User: The target is a DUF3572 family protein from Alphaproteobacteria: MKSKVSLDKKDTARREAAEALAISALTYLAAEPEALGGFLAATGIGPDQIRTAAGDPEFLSGVLDYFLSDEALLVAFAKHEDINPAELQRARVAFGGVWERDVP

The starting minibinder is: SEEEAMKVIMEIVKLLERLGKKPSKEIIEEIREKIEEYERMVEEGPNPEIPKMHLEFIAALFDEILKLIKANQ

The predicted pose of the binder on its target:
């Protein structure tokens, strides 16, 4: 029987690391007005909706999805953080949930 | 001016980066003061949409970092 427990301490640690990376990506957007504008336009979030969107549990994974959808942004962020761009893909997978159901 | 507003934003971003690496109540307080400074600049200026959008985004980012710090205490 493979483990069906998805909440062991290793998975929690991976999710927390993924959240930290997503926060770093969010911080990067805050310093890049054009990238921030693109994210809000792509997600349909207006200035008066940002706080409501941030309360959504899917907000951080949505930030990662935006970076993963824009290769130039992804590479620039990875270079800024001195990490491999694949780290963002692994971080996105660690969030799970809706991604596991909606992405083939 | 737009340049002055952007400098305050960059200061907030640097403080948020430090907060993520080494949480401290002093850094939290400094971030709150800078957010209030930026908010005042937006209210006193000609209501530019970009600074207002940045304010809302920075406030949301700060809230997310605080959640992360609380979870790791």
């Amino acid at each position: 029987m493979k483990s069906k427990v998805s909440l062991d301490k290793k998975d929690t640690a991976r999710r927390e690391a993924a959240e930290a990376l997503a926060i770093s990506a969010l911080t990067y957007l805050a310093a890049e007005p054009e990238a921030l504008g693109g994210f809000l336009a792509a997600t349909g979030i207006g200035p008066d909706q940002i706080r409501t969107a941030a309360g959504d549990p899917e907000f951080l994974s949505g930030v990662l999805d935006y970076f993963l959808s824009d290769e130039a942004l992804l590479v620039a962020f990875a270079k800024h953080e001195d990490i491999n761009p694949a780290e963002l893909q692994r971080a996105r997978v660690a969030f799970g949930g809706v991604w596991e159901r909606d992405v083939p | 001016s737009e340049e002055e507003a952007m400098k305050v934003i960059m200061e907030i971003v640097k403080l948020l980066e430090r907060l993520g690496k080494k949480p401290s109540k002093e850094i939290i307080e400094e971030i709150r003061e800078k957010i209030e400074e930026y908010e005042r600049m937006v209210e006193e200026g000609p209501n530019p949409e970009i600074p207002k959008m940045h304010l809302e985004f920075i406030a949301a980012l700060f809230d997310e970092i605080l959640k992360l710090i609380k979870a790791n205490q």

Where do they meet?

Model: Binder helices 1 and 3 lie against a mostly helical, nonpolar patch that includes target Ile23, Leu26, Ala30, Leu36 and Ile50, with target Arg51 alongside. All structures here are predicted, and outcomes come from scoring their interfaces, not from measurement.

User: What does swapping binder Phe57 to Leu do?

Model: Predicted affinity is lower. Phe57, on helix 3, rests against target Leu26, Leu29, Ala30 and Leu36. The variant has no reliable placement, suggesting that the starting design depends on that ring.

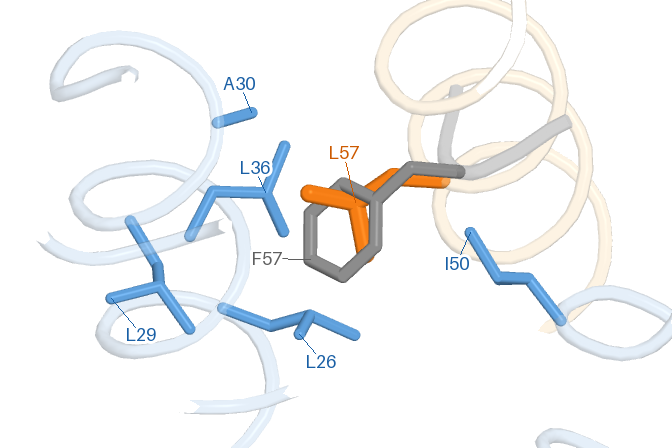
Phe57 to Leu, old side chain gray and new orange, with target Leu26, Ala30 and Leu36 in blue. The close-ups each come from a single predicted structure, whose polar contacts are dashed; the text goes by what most predictions agree on, which may be fewer bonds.

User: And Glu17 to Ala with Glu56 to Asp?

Model: The modelled interaction gets weaker. Glu17, on helix 1, originally touches target Thr27, while Glu56, on helix 3, meets target Ile50 and pairs with target Arg51. Shorter side chains may not reach, but the variant's position is uncertain and neither swap is isolated.

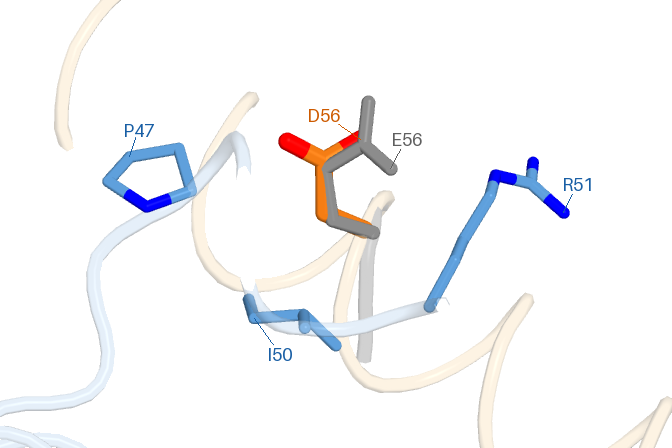
Glu56 to Asp beside target Pro47, Ile50 and Arg51.

User: Ala60 to Ile with Lys67 to Ala?

Model: This variant is inferior by the score. Both original helix 3 residues graze target Ala54, and Ala60 also brushes target Ile50. Isoleucine might crowd that spot, though no dependable structure shows it.

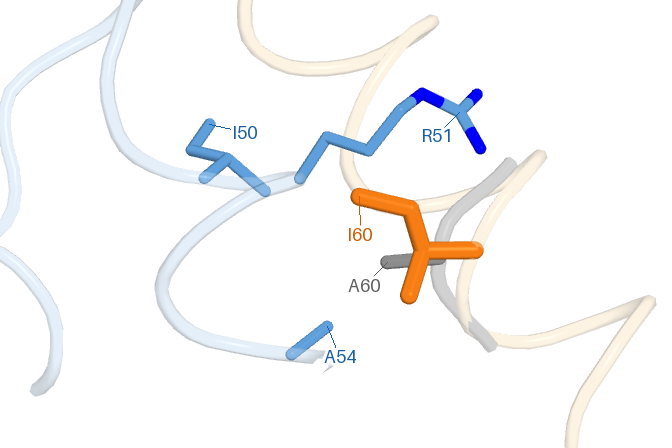
Ala60 to Ile near target Ile50, Arg51 and Ala54.

User: How about Ala59 to Gln with Leu61 to Ile?

Model: Predicted affinity is higher, making this the incumbent, the design that subsequent swaps build on. On helix 3, Gln59 lies against target Arg51, which alanine hardly reaches, and Ile61 retains target Leu26 and Thr27. The arginine's salt bridge moves from binder Glu56 to Asp63. Enclosing it more fully may help, but neither swap earns separate credit.

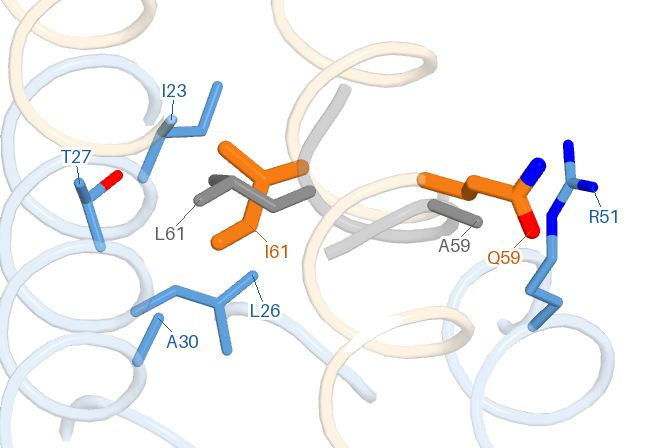
Leu61 to Ile and Ala59 to Gln with target Leu26, Thr27 and Arg51.

User: What does Phe57 to Leu do on this incumbent?

Model: Here it is predicted to stabilize the complex, and it is kept. Leu57 gives up target Leu29 but holds target Leu26, Ala30, Leu36 and Ile50, while binder Glu56 gains a hydrogen bond to target Arg51's backbone. The neighboring swaps perhaps reseat helix 3 so that a smaller side chain fits.

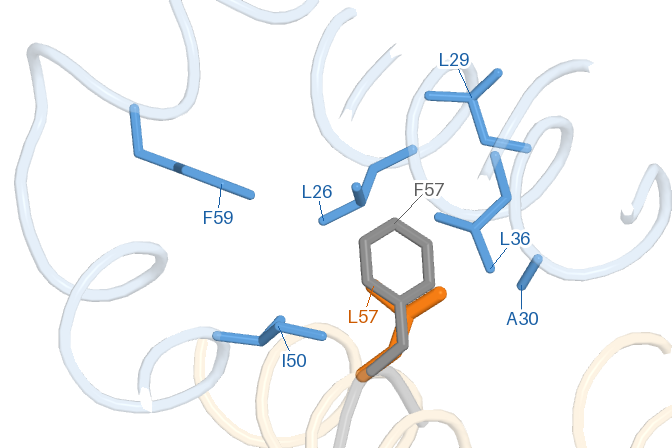
Phe57 to Leu among target Leu26, Ala30, Leu36 and Ile50.

User: Leu57 to Tyr?

Model: The modelled interaction weakens. Tyrosine reaches target Leu29 and hydrogen-bonds to target Leu26's backbone, but binder Glu56 loses its backbone bond. Burying a bulky, polar-tipped ring may cost more than it returns.

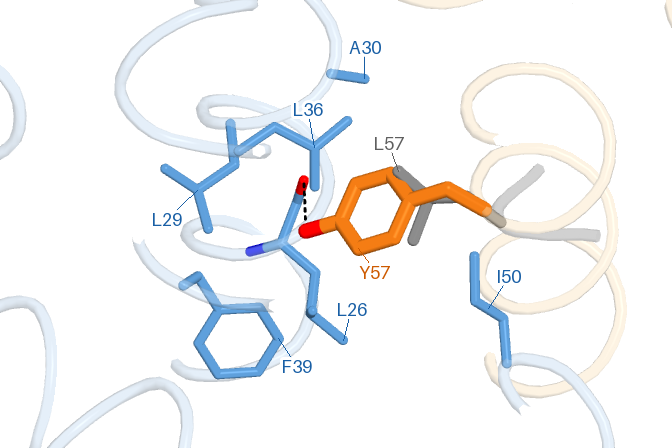
Leu57 to Tyr among target Leu26, Leu29 and Leu36.

User: Leu16 to Ala with Leu68 to Ser?

Model: Predicted affinity is far lower, with no trustworthy docking. In the incumbent, Leu68 on helix 3 covers target Glu19, Ala20 and Ile23, while Leu16 on helix 1 only skims target Thr27. Both swaps remove nonpolar bulk, and either could be responsible.

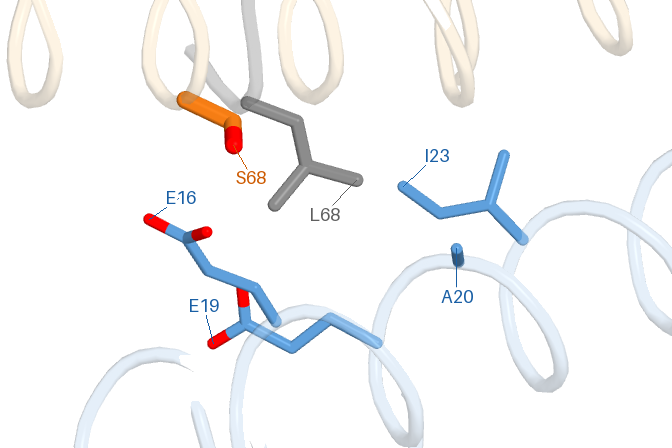
Leu68 to Ser opposite target Glu19, Ala20 and Ile23.

User: What about Leu57 to Trp?

Model: It is predicted to destabilize the complex greatly. Tryptophan adds target Leu29, Phe39, Leu40 and Phe59 and bonds to target Leu26's backbone. However, target Arg51's salt bridge reverts from binder Asp63 to Glu56, which loses its backbone bond, and binder Leu68 leaves target Ala20. The large ring probably displaces the helix.

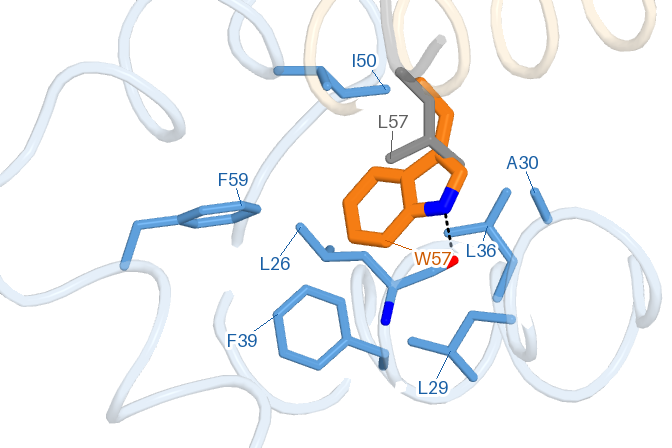
Leu57 to Trp among target Leu26, Leu29, Phe39 and Phe59.

User: Gln59 to Asp?

Model: The score rates it inferior. Aspartate forms a salt bridge with target Arg51, but that arginine loses its contact with binder Ala60 and its backbone bond to binder Glu56. With binder Asp63 already paired there, another acid may add little.

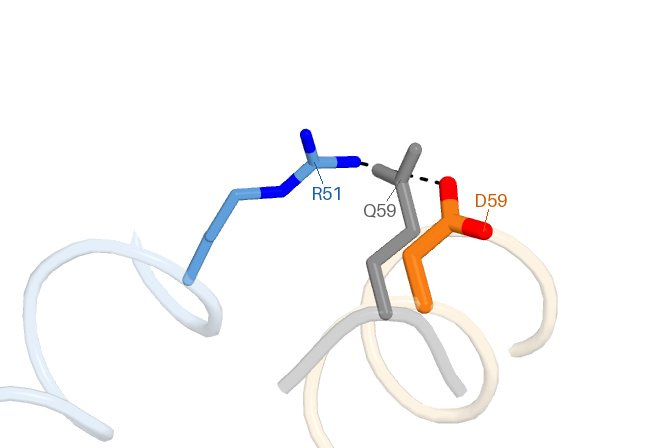
Gln59 to Asp beside target Arg51.

User: Leu57 to Val?

Model: Predicted affinity is about the same, so leucine stays. Valine keeps target Leu26, Leu36 and Ile50 but misses target Ala30. Binder Glu56 loses its backbone bond, while binder Glu64 picks up target Ala54, possibly compensating.

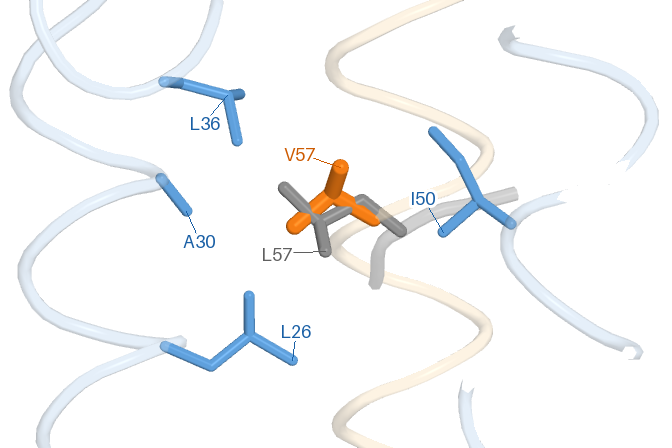
Leu57 to Val among target Leu26, Ala30, Leu36 and Ile50.

User: And Leu16 to Ser?

Model: The modelled interaction gets much weaker, and the binder cannot be placed reliably. Leucine's faint contact with target Thr27 does not explain this. It may instead support the binder's own helical packing, which small, polar serine would do poorly.

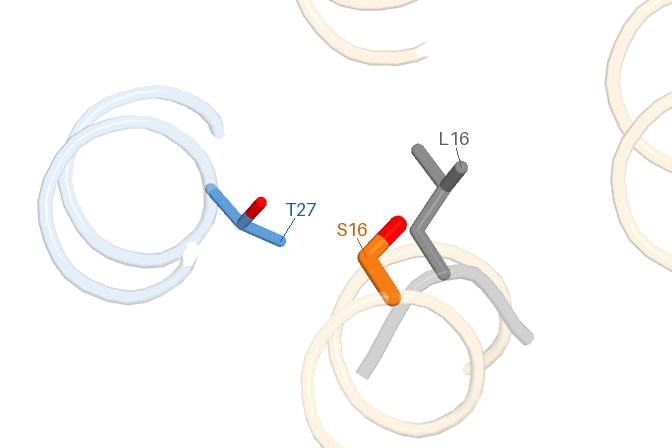
Leu16 to Ser near target Thr27.

User: Ile65 to Lys with Lys67 to Asn?

Model: The score is essentially level, and the incumbent stands. On helix 3, Lys65 still touches target Ile23, presumably through its hydrocarbon stem, and neither residue at 67 has a lasting target contact. New contacts, including binder His54 with target Ala30 and Leu36, may offset binder Glu56's lost backbone bond.

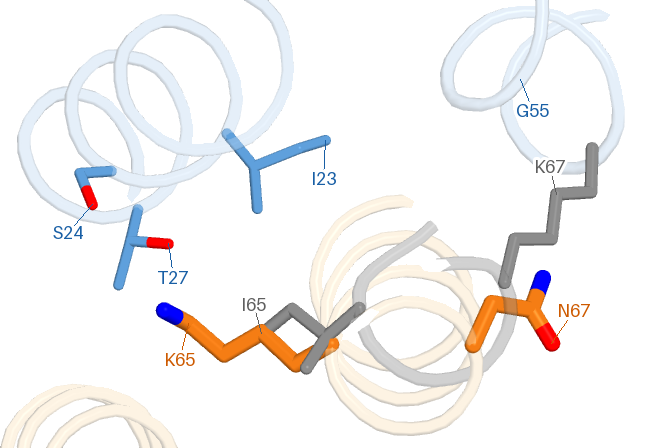
Ile65 to Lys and Lys67 to Asn with target Ile23, Ser24, Thr27 and Gly55.

User: What does Ile9 to Tyr do?

Model: Predicted affinity is much higher, and this becomes the incumbent. Ile9, on helix 1, scarcely reaches target Ala30, whereas tyrosine lies against it and hydrogen-bonds to its backbone, plausibly anchoring this helix. Binder Glu56 also gains a bond to target Ile50's backbone, although binder Met53 leaves target Leu40.

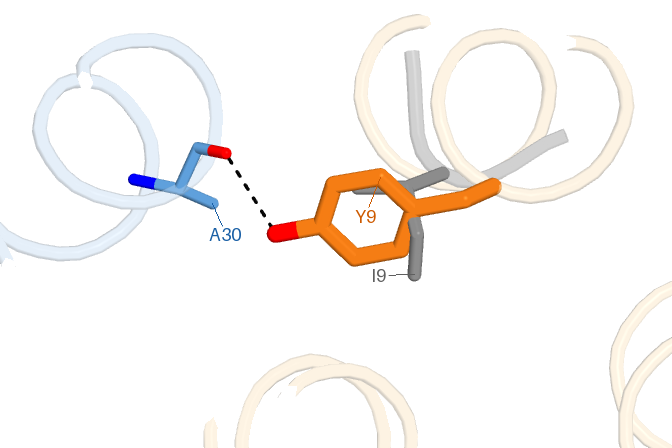
Ile9 to Tyr beside target Ala30.

User: Met53 to Phe with Gln59 to Trp?

Model: Together they are predicted to destabilize the complex. On helix 3, Phe53 keeps methionine's partners, target Leu36 and Pro47, and adds target Leu40 and Ile50. Trp59 stays on target Arg51. Binder Glu56, however, loses target Asp48 and Ile50, perhaps crowded out by the flanking rings.

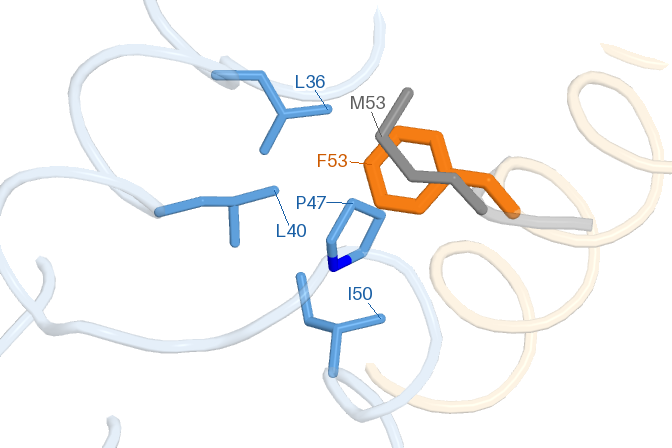
Met53 to Phe among target Leu36, Leu40, Pro47 and Ile50.

User: Val13 to Leu with Glu17 to Arg?

Model: The modelled interaction is about as strong as before, so neither is kept. On helix 1, Leu13 extends from target Ala30 to Ala31. Glu17 hydrogen-bonds to target His80 but sits near the like-charged target Glu81, whereas arginine leans on the former and forms a salt bridge with the latter. These apparent gains leave the tie unexplained.

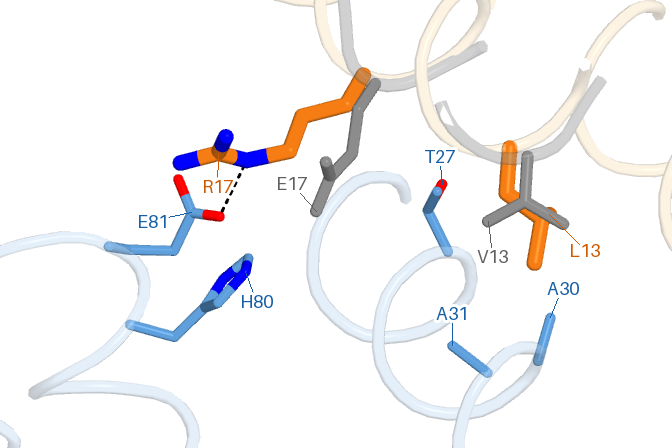
Glu17 to Arg and Val13 to Leu with target Ala30, Ala31, His80 and Glu81.

User: Gly45 to Glu with Glu64 to Leu?

Model: This variant is superior by the score and becomes the incumbent. Glu64, on helix 3, touches target Ile23 and Leu60, and leucine adds target Ala54 and Phe59. Position 45, in a loop, has no persistent target contact either way. Removing a charge from a nonpolar patch is a plausible explanation, though the swaps are not separated.

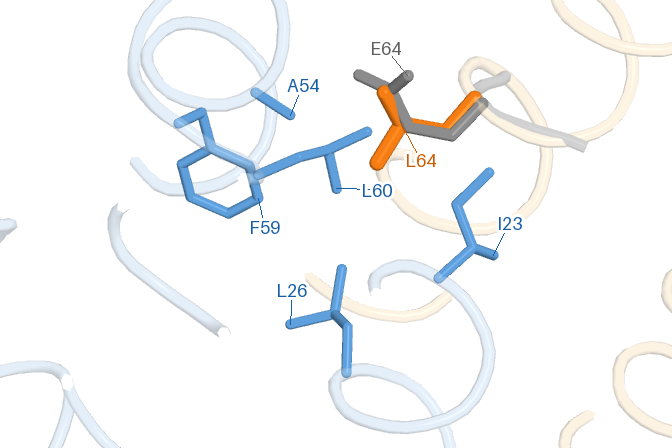
Glu64 to Leu among target Ile23, Ala54, Phe59 and Leu60.

User: Which design ranks highest overall?

Model: The incumbent, with predicted affinity far above the start. It carries Ile9 to Tyr, Gly45 to Glu, Phe57 to Leu, Ala59 to Gln, Leu61 to Ile and Glu64 to Leu: SEEEAMKVYMEIVKLLERLGKKPSKEIIEEIREKIEEYERMVEEEPNPEIPKMHLELIQAIFDLILKLIKANQ

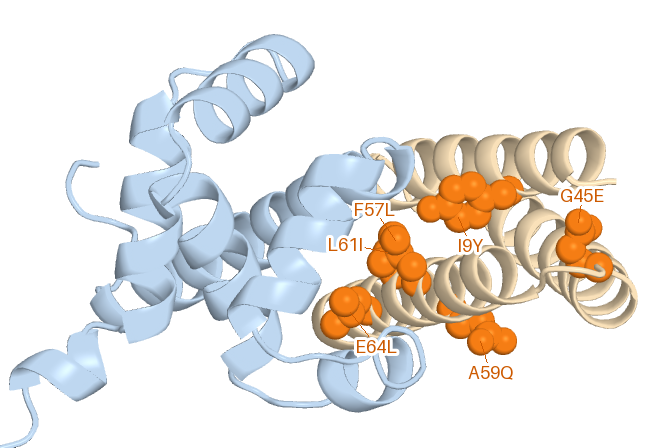
The final complex, target pale blue and binder pale orange, with side chains that differ from the start as orange spheres.

User: What does this target want from a binder?

Model: The predictions favor an aliphatic face on helix 3, with Leu57 (or valine) against target Leu26, Leu36 and Ile50, Ile61 against target Leu26 and Thr27, and Leu64 against target Ile23 and Phe59. Binder Glu56, Gln59, Ala60 and Asp63 surround target Arg51, supplying backbone bonds, packing and a salt bridge. On helix 1, they favor Tyr9 at target Ala30 and retaining Leu16, while binder Lys21 pairs with target Glu81.

They disfavor serine at 16, aspartate at 59, paired aromatics at 53 and 59, and rings at 57 once Gln59 and Ile61 are present. Extra local contact often fails to raise predicted affinity when it disturbs the network around target Ile50 and Arg51.